The target is a methylated-DNA--[protein]-cysteine S-methyltransferase from the Patescibacteria group, possibly just one domain of it.

Target sequence: MTSFQKRVYEVVKKIPRGKVLTYKEIAQKIGSPNSARAVGSALNKNYNSKIPCHRVIRSDGKIGKYNRGSKKKINLLKKEGAF

Starting antibody Fv: VH: QVQLVQSGAEVKKPGSSVKVSCKASGGSFRYAPSSWVRQAPGQGLEWMGWILPVLRLTNYAQKFQGRVIITADESSNTAYMELNSLKSEDTAVYYCAKKPSIGVTSSSYGDINAIQIWGQGTMVTVSS VL: DIVLTQTPLSLPVSLGDQASISCRSSQSLLNSDGNTYLHWYLQKPGQSPKLLIYKVSNRASGVPDRFSGSGSGTDFTLKISRVEAEDLGVYFCSQNLRSSRYTFGAGTKLELK

Backbone model:
Amino acid sequence: MTSFQKRVYEVVKKIPRGKVLTYKEIAQKIGSPNSARAVGSALNKNYNSKIPCHRVIRSDGKIGKYNRGSKKKINLLKKEGAF
Amino acid sequence: QVQLVQSGAEVKKPGSSVKVSCKASGGSFRYAPSSWVRQAPGQGLEWMGWILPVLRLTNYAQKFQGRVIITADESSNTAYMELNSLKSEDTAVYYCAKKPSIGVTSSSYGDINAIQIWGQGTMVTVSS
Amino acid sequence: DIVLTQTPLSLPVSLGDQASISCRSSQSLLNSDGNTYLHWYLQKPGQSPKLLIYKVSNRASGVPDRFSGSGSGTDFTLKISRVEAEDLGVYFCSQNLRSSRYTFGAGTKLELK
Repeated sequence: MTSFQKRVYEVVKKIPRGKVLTYKEIAQKIGSPNSARAVGSALNKNYNSKIPCHRVIRSDGKIGKYNRGSKKKINLLKKEGAF
Repeated sequence: QVQLVQSGAEVKKPGSSVKVSCKASGGSFRYAPSSWVRQAPGQGLEWMGWILPVLRLTNYAQKFQGRVIITADESSNTAYMELNSLKSEDTAVYYCAKKPSIGVTSSSYGDINAIQIWGQGTMVTVSS
Repeated sequence: DIVLTQTPLSLPVSLGDQASISCRSSQSLLNSDGNTYLHWYLQKPGQSPKLLIYKVSNRASGVPDRFSGSGSGTDFTLKISRVEAEDLGVYFCSQNLRSSRYTFGAGTKLELK
């Protein structure tokens, strides 16, 4: 696991239930503001269920591809009281 | 401070449709769920549905499924509620209302997770 | 859908009285995150509803400390320690458990004797 991946996961695991961050916001928080695509790649490689990747969304409002499906992402956020 | 301003009162005939607007200012529109809630004269509050603009995701009360369409226009920070096939029992004040943003910010209202900001209401009267 | 039953539907009071309003849910409002998604609103005559209490017992900003909420699971209570004229109106409980379909209680009208 790279230093970049560790920084991404440390930010993401702190996102509270029912809240979200964008890939851009994570990139900014880890000190690499132009790395939104690399943040997405790091999250797609995650198999640790303690890292809440479903709480990360696109800043352009599209429900882009999610390796576990966009519907599952929405359902998890619903169960967390997001809406 | 977030403010919600709704369109003006309307008088409609049975069988027609109404579309009420709700313009948001002073806060996040796309990350804050918007609800529509109505109140018939002398009656309680009835939730109709919500929309989350960022995902274009909606959820409707079963009673209104098939008759209500809730939409959002991010370019104008405006939510809309359209109710079709109007009947006299649809005479009510229609409120738009918003929960706090689901974006992670320290300046938000914390973990409220409840409808907090309400529009002024729009009276819709359905009569022959 | 989750049904919220309020009692009483009308509560006549004198200014300075303590008031107590009950809300009972058809199922538990406790979520797996440890929060209970029961909220209270006041609608004064001619006004939009206003959030008073969120998640059982948390006062919204600007709400006086004479308002308090309590309860758990399916049974909840709103108390007003000393009713003032500005407190008159209709009180609603509401739930939005798991972002599902929101519901409201029928309302309790707090009015002068």

All structures and outcomes here are model predictions, not experimental results. Numbering runs sequentially along each chain, with H: and L: marking the binder's heavy and light chains; unprefixed residues are the target's.

## H:Gly103Thr

H:Gly103, in CDR-H3, only grazes Lys19 and Val20. How would H:Gly103Thr change the binder's engagement with the target?

It strengthens predicted engagement, and this design becomes the template, the running best on which further changes are made. Threonine adds a faint touch on Glu25, while H:Ile102 loses Ala82. The contacts explain little, but replacing flexible glycine with a branched residue may steady the loop.

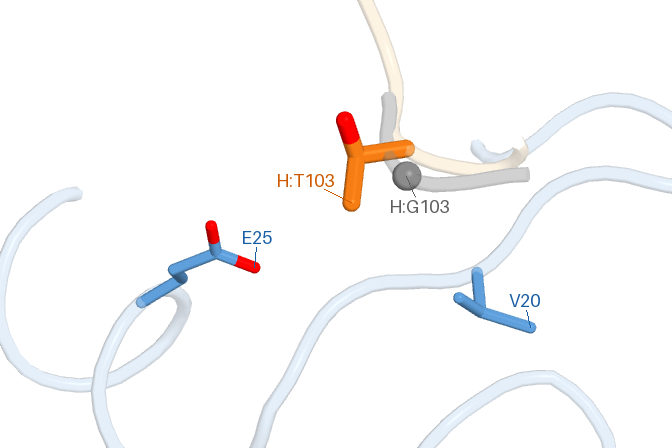
Close-up of H:Gly103Thr, with the old residue in gray, the new one in orange and the target's Val20 and Glu25 in blue. Dashes in these pictures mark polar contacts in a single prediction; the text follows the consensus of the predictions, so the two can differ.

## L:Asp33Tyr

L:Asp33, in CDR-L1, rests against Arg17. Suppose L:Asp33Tyr were introduced. What would happen to binding?

It is predicted to improve, and the change joins the template. Tyrosine lies against both Arg17 and Glu80. Nearby, L:Tyr37 gains a hydrogen bond to the Glu80 backbone and contact with Gly81, although L:Asn31 loses its bond to Lys79. A neutral ring probably suits this mixed-charge patch better than an acid, which Glu80 would repel.

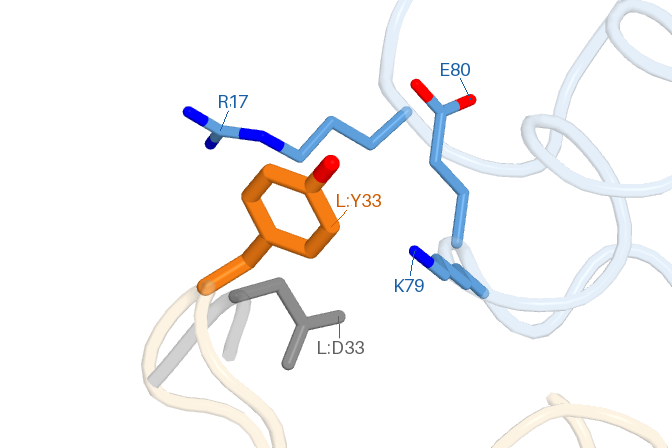
Close-up of L:Asp33Tyr with Arg17, Lys79 and Glu80.

## H:Val54Leu/H:Leu57Arg/H:Lys99Ser/H:Ser101Tyr

In CDR-H2, H:Val54 brushes Gly61 and H:Leu57 leans on Phe83. In CDR-H3, H:Lys99 lies along Phe83 and hydrogen-bonds to the Gly81 and Phe83 backbone, while the H:Ser101 backbone bonds to Lys19. Does H:Val54Leu/H:Leu57Arg/H:Lys99Ser/H:Ser101Tyr make this a weaker binder?

Yes, far weaker in the prediction, with no reliable placement on the target. Shortening the lysine and putting a charge beside Phe83 could both hurt, but no single change can be blamed.

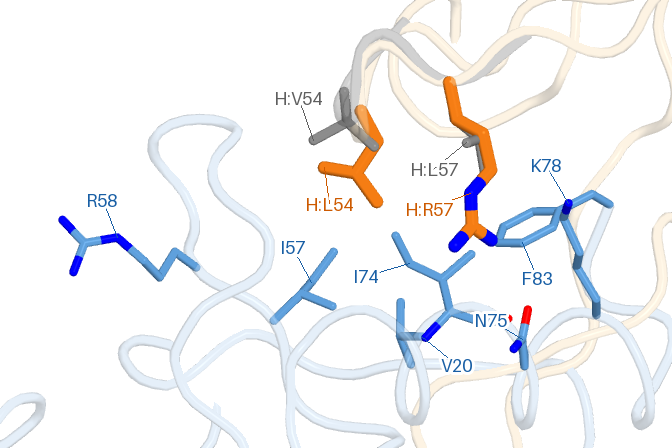
H:Val54Leu and H:Leu57Arg laid onto the template's pose, with target residues including Ile57, Ile74, Lys78 and Phe83.

## H:Ser101Tyr/H:Val104Glu/L:Tyr33Ala/L:Tyr102Phe

H:Ser101 bonds to Lys19, and H:Val104 touches Lys19 and Leu21 while pairing backbones with Val20. L:Tyr33 covers Arg17 and Glu80, and L:Tyr102, in CDR-L3, bonds to the Phe83 backbone. How should H:Ser101Tyr/H:Val104Glu/L:Tyr33Ala/L:Tyr102Phe rank against the template?

Far below it in predicted binding, and the model settles on no trustworthy arrangement. The design removes a ring and a bonding hydroxyl from the light chain and puts an acid by greasy Leu21. Any of these, or the bulk at H:101, might be responsible.

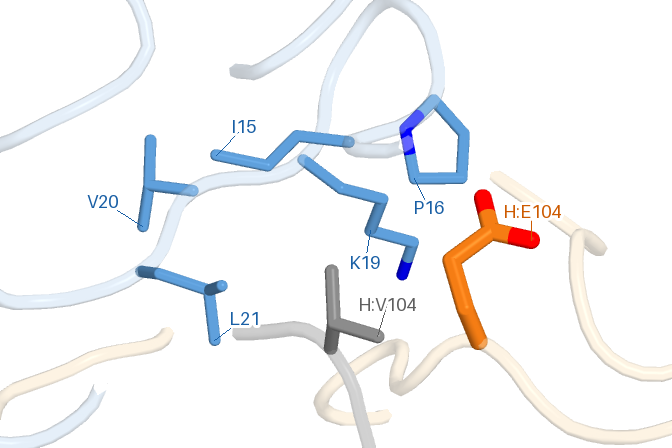
H:Val104Glu laid onto the template's pose, with Ile15, Pro16, Lys19, Val20 and Leu21.

## L:Tyr37Val

L:Tyr37, in CDR-L1, hydrogen-bonds to the Glu80 backbone and sits against Gly81. Gain, loss or no change from L:Tyr37Val?

A predicted loss. Valine makes no lasting contact with the target, probably because it is too short to reach this loop and has no hydroxyl to offer.

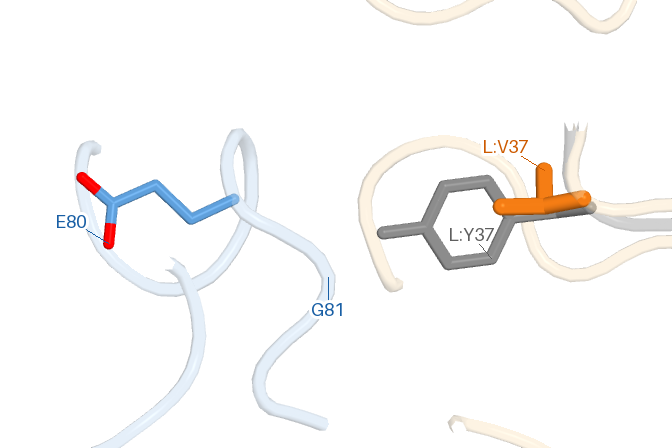
Close-up of L:Tyr37Val with Glu80 and Gly81.

## H:Leu57Phe/L:Tyr33Leu/L:Tyr37Arg

H:Leu57 touches Phe83, L:Tyr33 spans Arg17 and Glu80, and L:Tyr37 holds Glu80 and Gly81. How would H:Leu57Phe/L:Tyr33Leu/L:Tyr37Arg change engagement?

It greatly weakens modelled engagement. The phenylalanine adds Ile74, and CDR-H2 picks up Gly61 and Lys62. However, the leucine trades Arg17 for Lys79, the arginine only skims Lys79 to Gly81, and H:Lys99 lets go of Phe83. Losing the light-chain rings plausibly outweighs the gains, though the changes cannot be separated.

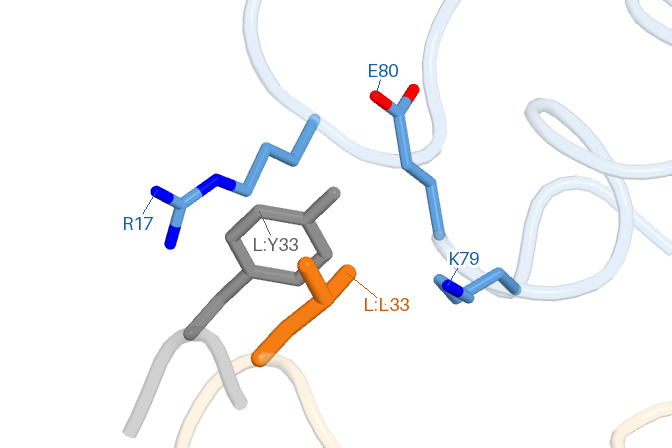
Close-up of L:Tyr33Leu with Arg17, Lys79 and Glu80.

## H:Leu52Gln

H:Leu52, in CDR-H2, presses against Phe83, the last residue of the target chain. Suppose H:Leu52Gln were introduced. What would happen to binding?

It is expected to weaken sharply, and no dependable pose emerges. Glutamine is close to leucine in size, so polarity is the likely problem: its amide would sit in the hydrophobic cradle around the Phe83 ring.

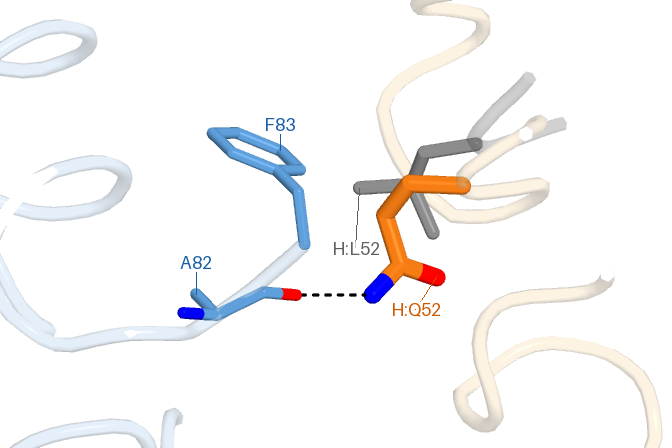
Close-up of H:Leu52Gln with Ala82 and Phe83.

## H:Ser101Gln

H:Ser101 meets Lys19 through a hydrogen bond from its own backbone. Does H:Ser101Gln make this a weaker binder?

Yes, the prediction is weaker. The backbone bond survives, and contacts with Lys78, Ile57 and Ala82 even appear elsewhere, so the contacts do not explain the decline. A small residue may simply suit the shape of CDR-H3 here.

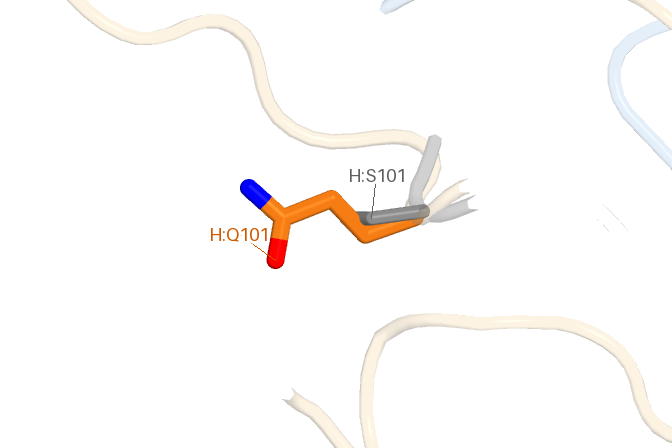
Close-up of H:Ser101Gln, with no target residue near enough to be drawn.

## H:Tyr31Ser/H:Leu55Phe/H:Lys99Tyr/L:Tyr33His

H:Tyr31, in CDR-H1, rests on Ile57, and H:Leu55, in CDR-H2, on Ile63. H:Lys99 grips Gly81 and Phe83, and L:Tyr33 covers Arg17 and Glu80. Where should H:Tyr31Ser/H:Leu55Phe/H:Lys99Tyr/L:Tyr33His rank against the template?

Far below it in computed binding, without a credible docked structure. Uncovering Ile57 or removing the positive charge near the target's chain end could be costly, but this design isolates neither.

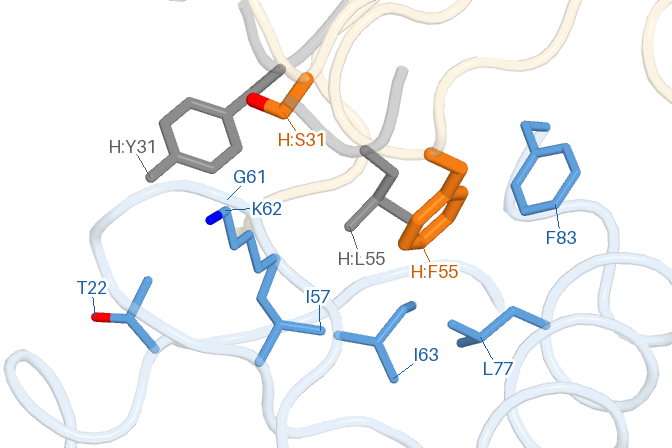
Close-up of H:Leu55Phe and H:Tyr31Ser, with target residues including Thr22, Ile57, Ile63 and Leu77.

## H:Pro33Val/H:Val54Ile/H:Lys99Arg

H:Pro33, in CDR-H1, touches Phe83, H:Val54 just reaches Gly61, and H:Lys99 bonds to the Gly81 and Phe83 backbone. Gain, loss or no change from H:Pro33Val/H:Val54Ile/H:Lys99Arg?

A predicted gain, and all three enter the template. Valine keeps Phe83, isoleucine reaches Ile57 and Ser59, and arginine lies along Phe83 while bonding only to Gly81. H:Leu55 also gains Ile57 and H:Ile102 regains Ala82, although L:Tyr37 and L:Ser99 give up hydrogen bonds. Fuller hydrophobic packing with the positive charge preserved may explain the group's advantage.

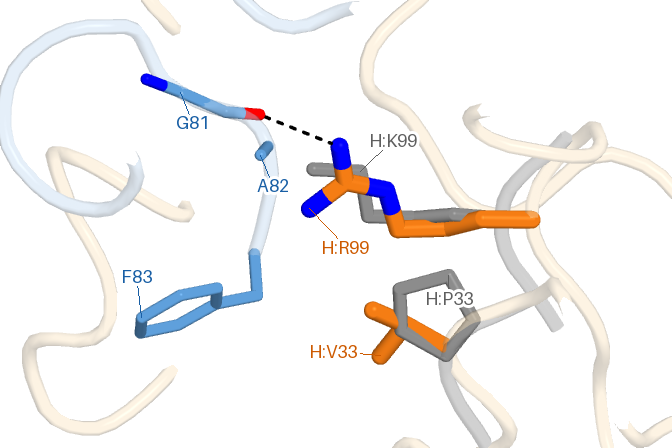
Close-up of H:Lys99Arg and H:Pro33Val with Gly81, Ala82 and Phe83.

## H:Leu55Phe/H:Thr105Ser/H:Ser108Asp/L:Tyr33His

H:Leu55 now touches Ile57, Ile63 and Phe83, and L:Tyr33 touches Arg17, Lys79 and Glu80. H:Thr105 and H:Ser108, in CDR-H3, have no stable contact. How would H:Leu55Phe/H:Thr105Ser/H:Ser108Asp/L:Tyr33His change engagement?

It strengthens predicted engagement, and this design becomes the template. Phenylalanine spans Ile57, Ile74 and Leu77, while H:Ile54 loses Ile57. Serine hydrogen-bonds to Glu25, histidine bonds to Arg17 while keeping Glu80, and aspartate stays out of contact. CDR-H3 also adds bonds to Lys19 and Val20. Better hydrophobic fit and polar pairing may both contribute.

H:Leu55Phe and L:Tyr33His also appeared alongside H:Tyr31Ser/H:Lys99Tyr, so suspicion for that earlier loss shifts to the latter pair, although the template differed.

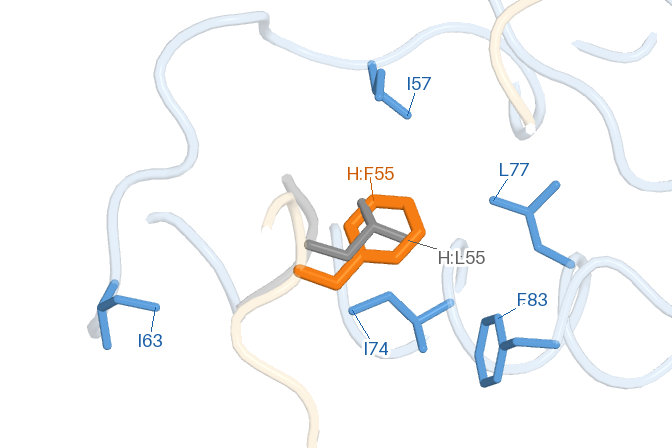
Close-up of H:Leu55Phe with Ile57, Ile63, Ile74, Leu77 and Phe83.

## H:Phe55Ile

H:Phe55 nestles among Ile57, Ile74 and Leu77. Suppose H:Phe55Ile were introduced. What would happen to binding?

The model expects it to weaken. Isoleucine contacts Lys62 and Ile63 instead, and H:Ile102 loses Ala82, despite small gains elsewhere. Hydrophobicity alone seems insufficient: the longer, flat ring probably reaches the helix bearing Ile74 and Leu77 more readily.

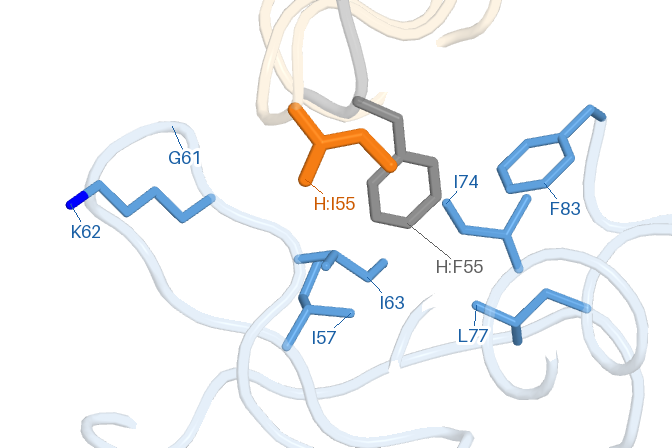
Close-up of H:Phe55Ile, with target residues including Ile57, Lys62, Ile63, Ile74 and Leu77.

## H:Ile102Pro

H:Ile102, in CDR-H3, pairs its backbone with that of Val20 and tucks its side chain against Val20 and Ala82. Does H:Ile102Pro make this a weaker binder?

Yes, it is predicted to be much weaker, and the model cannot place it with confidence. Proline lacks a backbone NH and restricts the chain's shape, so it likely disrupts the strand-like pairing with Val20.

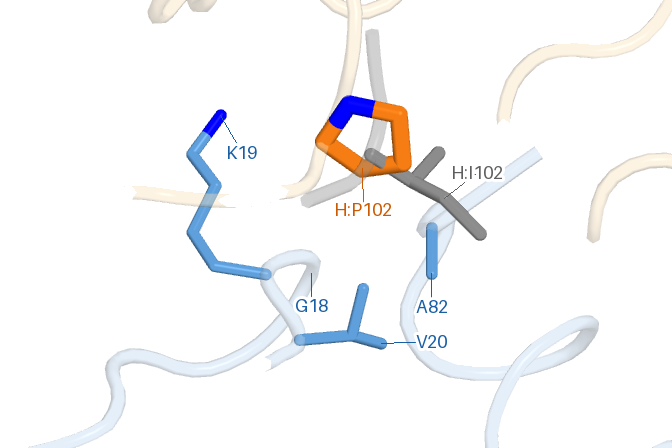
Close-up of H:Ile102Pro with Gly18, Lys19, Val20 and Ala82.

## H:Ile102Tyr

The template's H:Ile102 holds both Val20 and Ala82. How should H:Ile102Tyr rank against it?

Far below in predicted binding. The pose shifts, and tyrosine meets Ile57, Gly61 and Phe83, with a hydrogen bond to the Gly61 backbone. The Val20 pairing disappears, as do the H:Thr103 bond to Val20 and the H:Tyr109 contact with Lys19. The ring is probably too large for the isoleucine's niche, and the new contacts do not compensate.

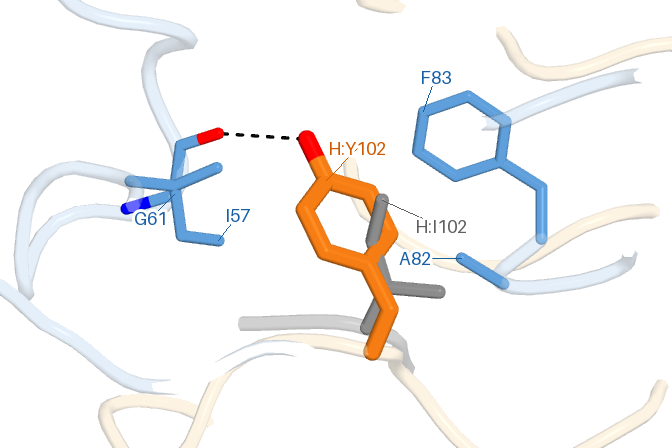
H:Ile102Tyr with the old binder laid onto the new pose, showing Ile57, Gly61, Ala82 and Phe83.

## H:Tyr31Gly/H:Leu57Tyr/H:Asp111Arg/L:Asn31Glu

H:Tyr31 rests on Ile57 and H:Leu57 on Phe83, while H:Asp111 in CDR-H3 grazes Lys19 and L:Asn31 in CDR-L1 grazes Lys79. Gain, loss or no change from H:Tyr31Gly/H:Leu57Tyr/H:Asp111Arg/L:Asn31Glu?

A large predicted loss, with no convincing pose. Glycine would uncover Ile57, tyrosine could crowd Phe83, and arginine might repel Lys19, but their shares remain unknown.

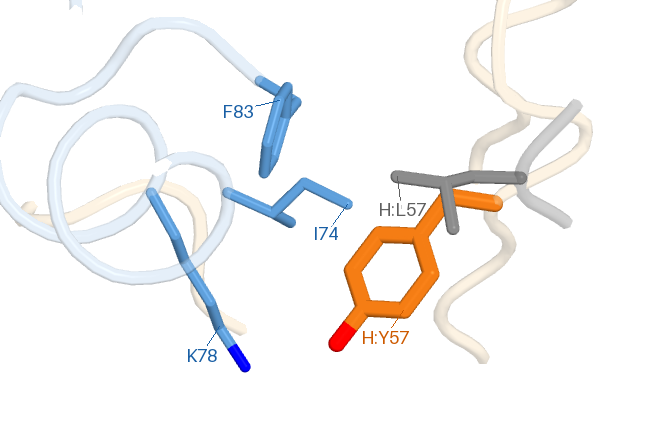
Close-up of H:Leu57Tyr with Ile74, Lys78 and Phe83.

## Which design comes out best?

The best design carries H:Pro33Val/H:Val54Ile/H:Leu55Phe/H:Lys99Arg/H:Gly103Thr/H:Thr105Ser/H:Ser108Asp/L:Asp33His. Its predicted binding is far better than that of the starting antibody, and its modelled interface is moderately confident.

Final sequence: VH: QVQLVQSGAEVKKPGSSVKVSCKASGGSFRYAVSSWVRQAPGQGLEWMGWILPIFRLTNYAQKFQGRVIITADESSNTAYMELNSLKSEDTAVYYCAKRPSITVSSSDYGDINAIQIWGQGTMVTVSS VL: DIVLTQTPLSLPVSLGDQASISCRSSQSLLNSHGNTYLHWYLQKPGQSPKLLIYKVSNRASGVPDRFSGSGSGTDFTLKISRVEAEDLGVYFCSQNLRSSRYTFGAGTKLELK

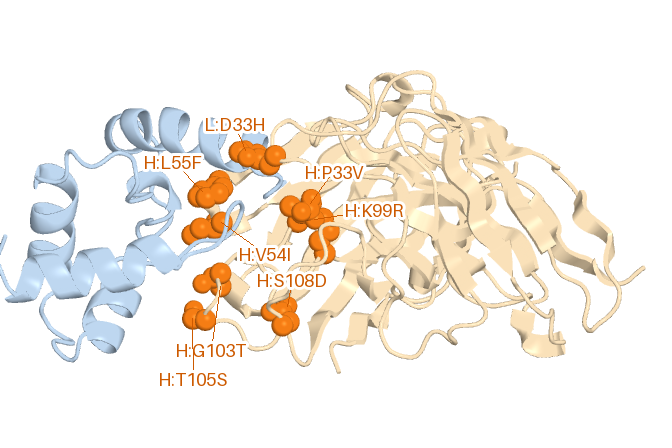
The whole final complex, with the target pale blue, the binder pale orange and side chains that differ from the start as orange spheres.

## What does this target want from a binder?

The predictions favor a hydrophobic cradle for Phe83, built from H:Val33, H:Trp50, H:Leu52 and H:Leu57, with a long basic residue at H:99 bonding to the Gly81 backbone. Next to it, they favor phenylalanine at H:55 across Ile57, Ile74 and Leu77, with H:Tyr31 also covering Ile57.

Along Lys19 to Leu21, they favor CDR-H3 backbone pairing with Val20: small serine at H:101, isoleucine at H:102, threonine at H:103 and valine at H:104, followed by a serine that reaches Glu25. In the light chain, a tyrosine or histidine ring at L:33 suits Arg17 and Glu80, and tyrosine is preferred to valine at L:37.

The clearest things to avoid are a polar residue at H:52 and proline or a bulky ring at H:102, followed by glutamine at H:101 and isoleucine at H:55. Removing the H:Tyr31 ring or the charge at H:99 also looks risky, though those changes appear only in combination with others.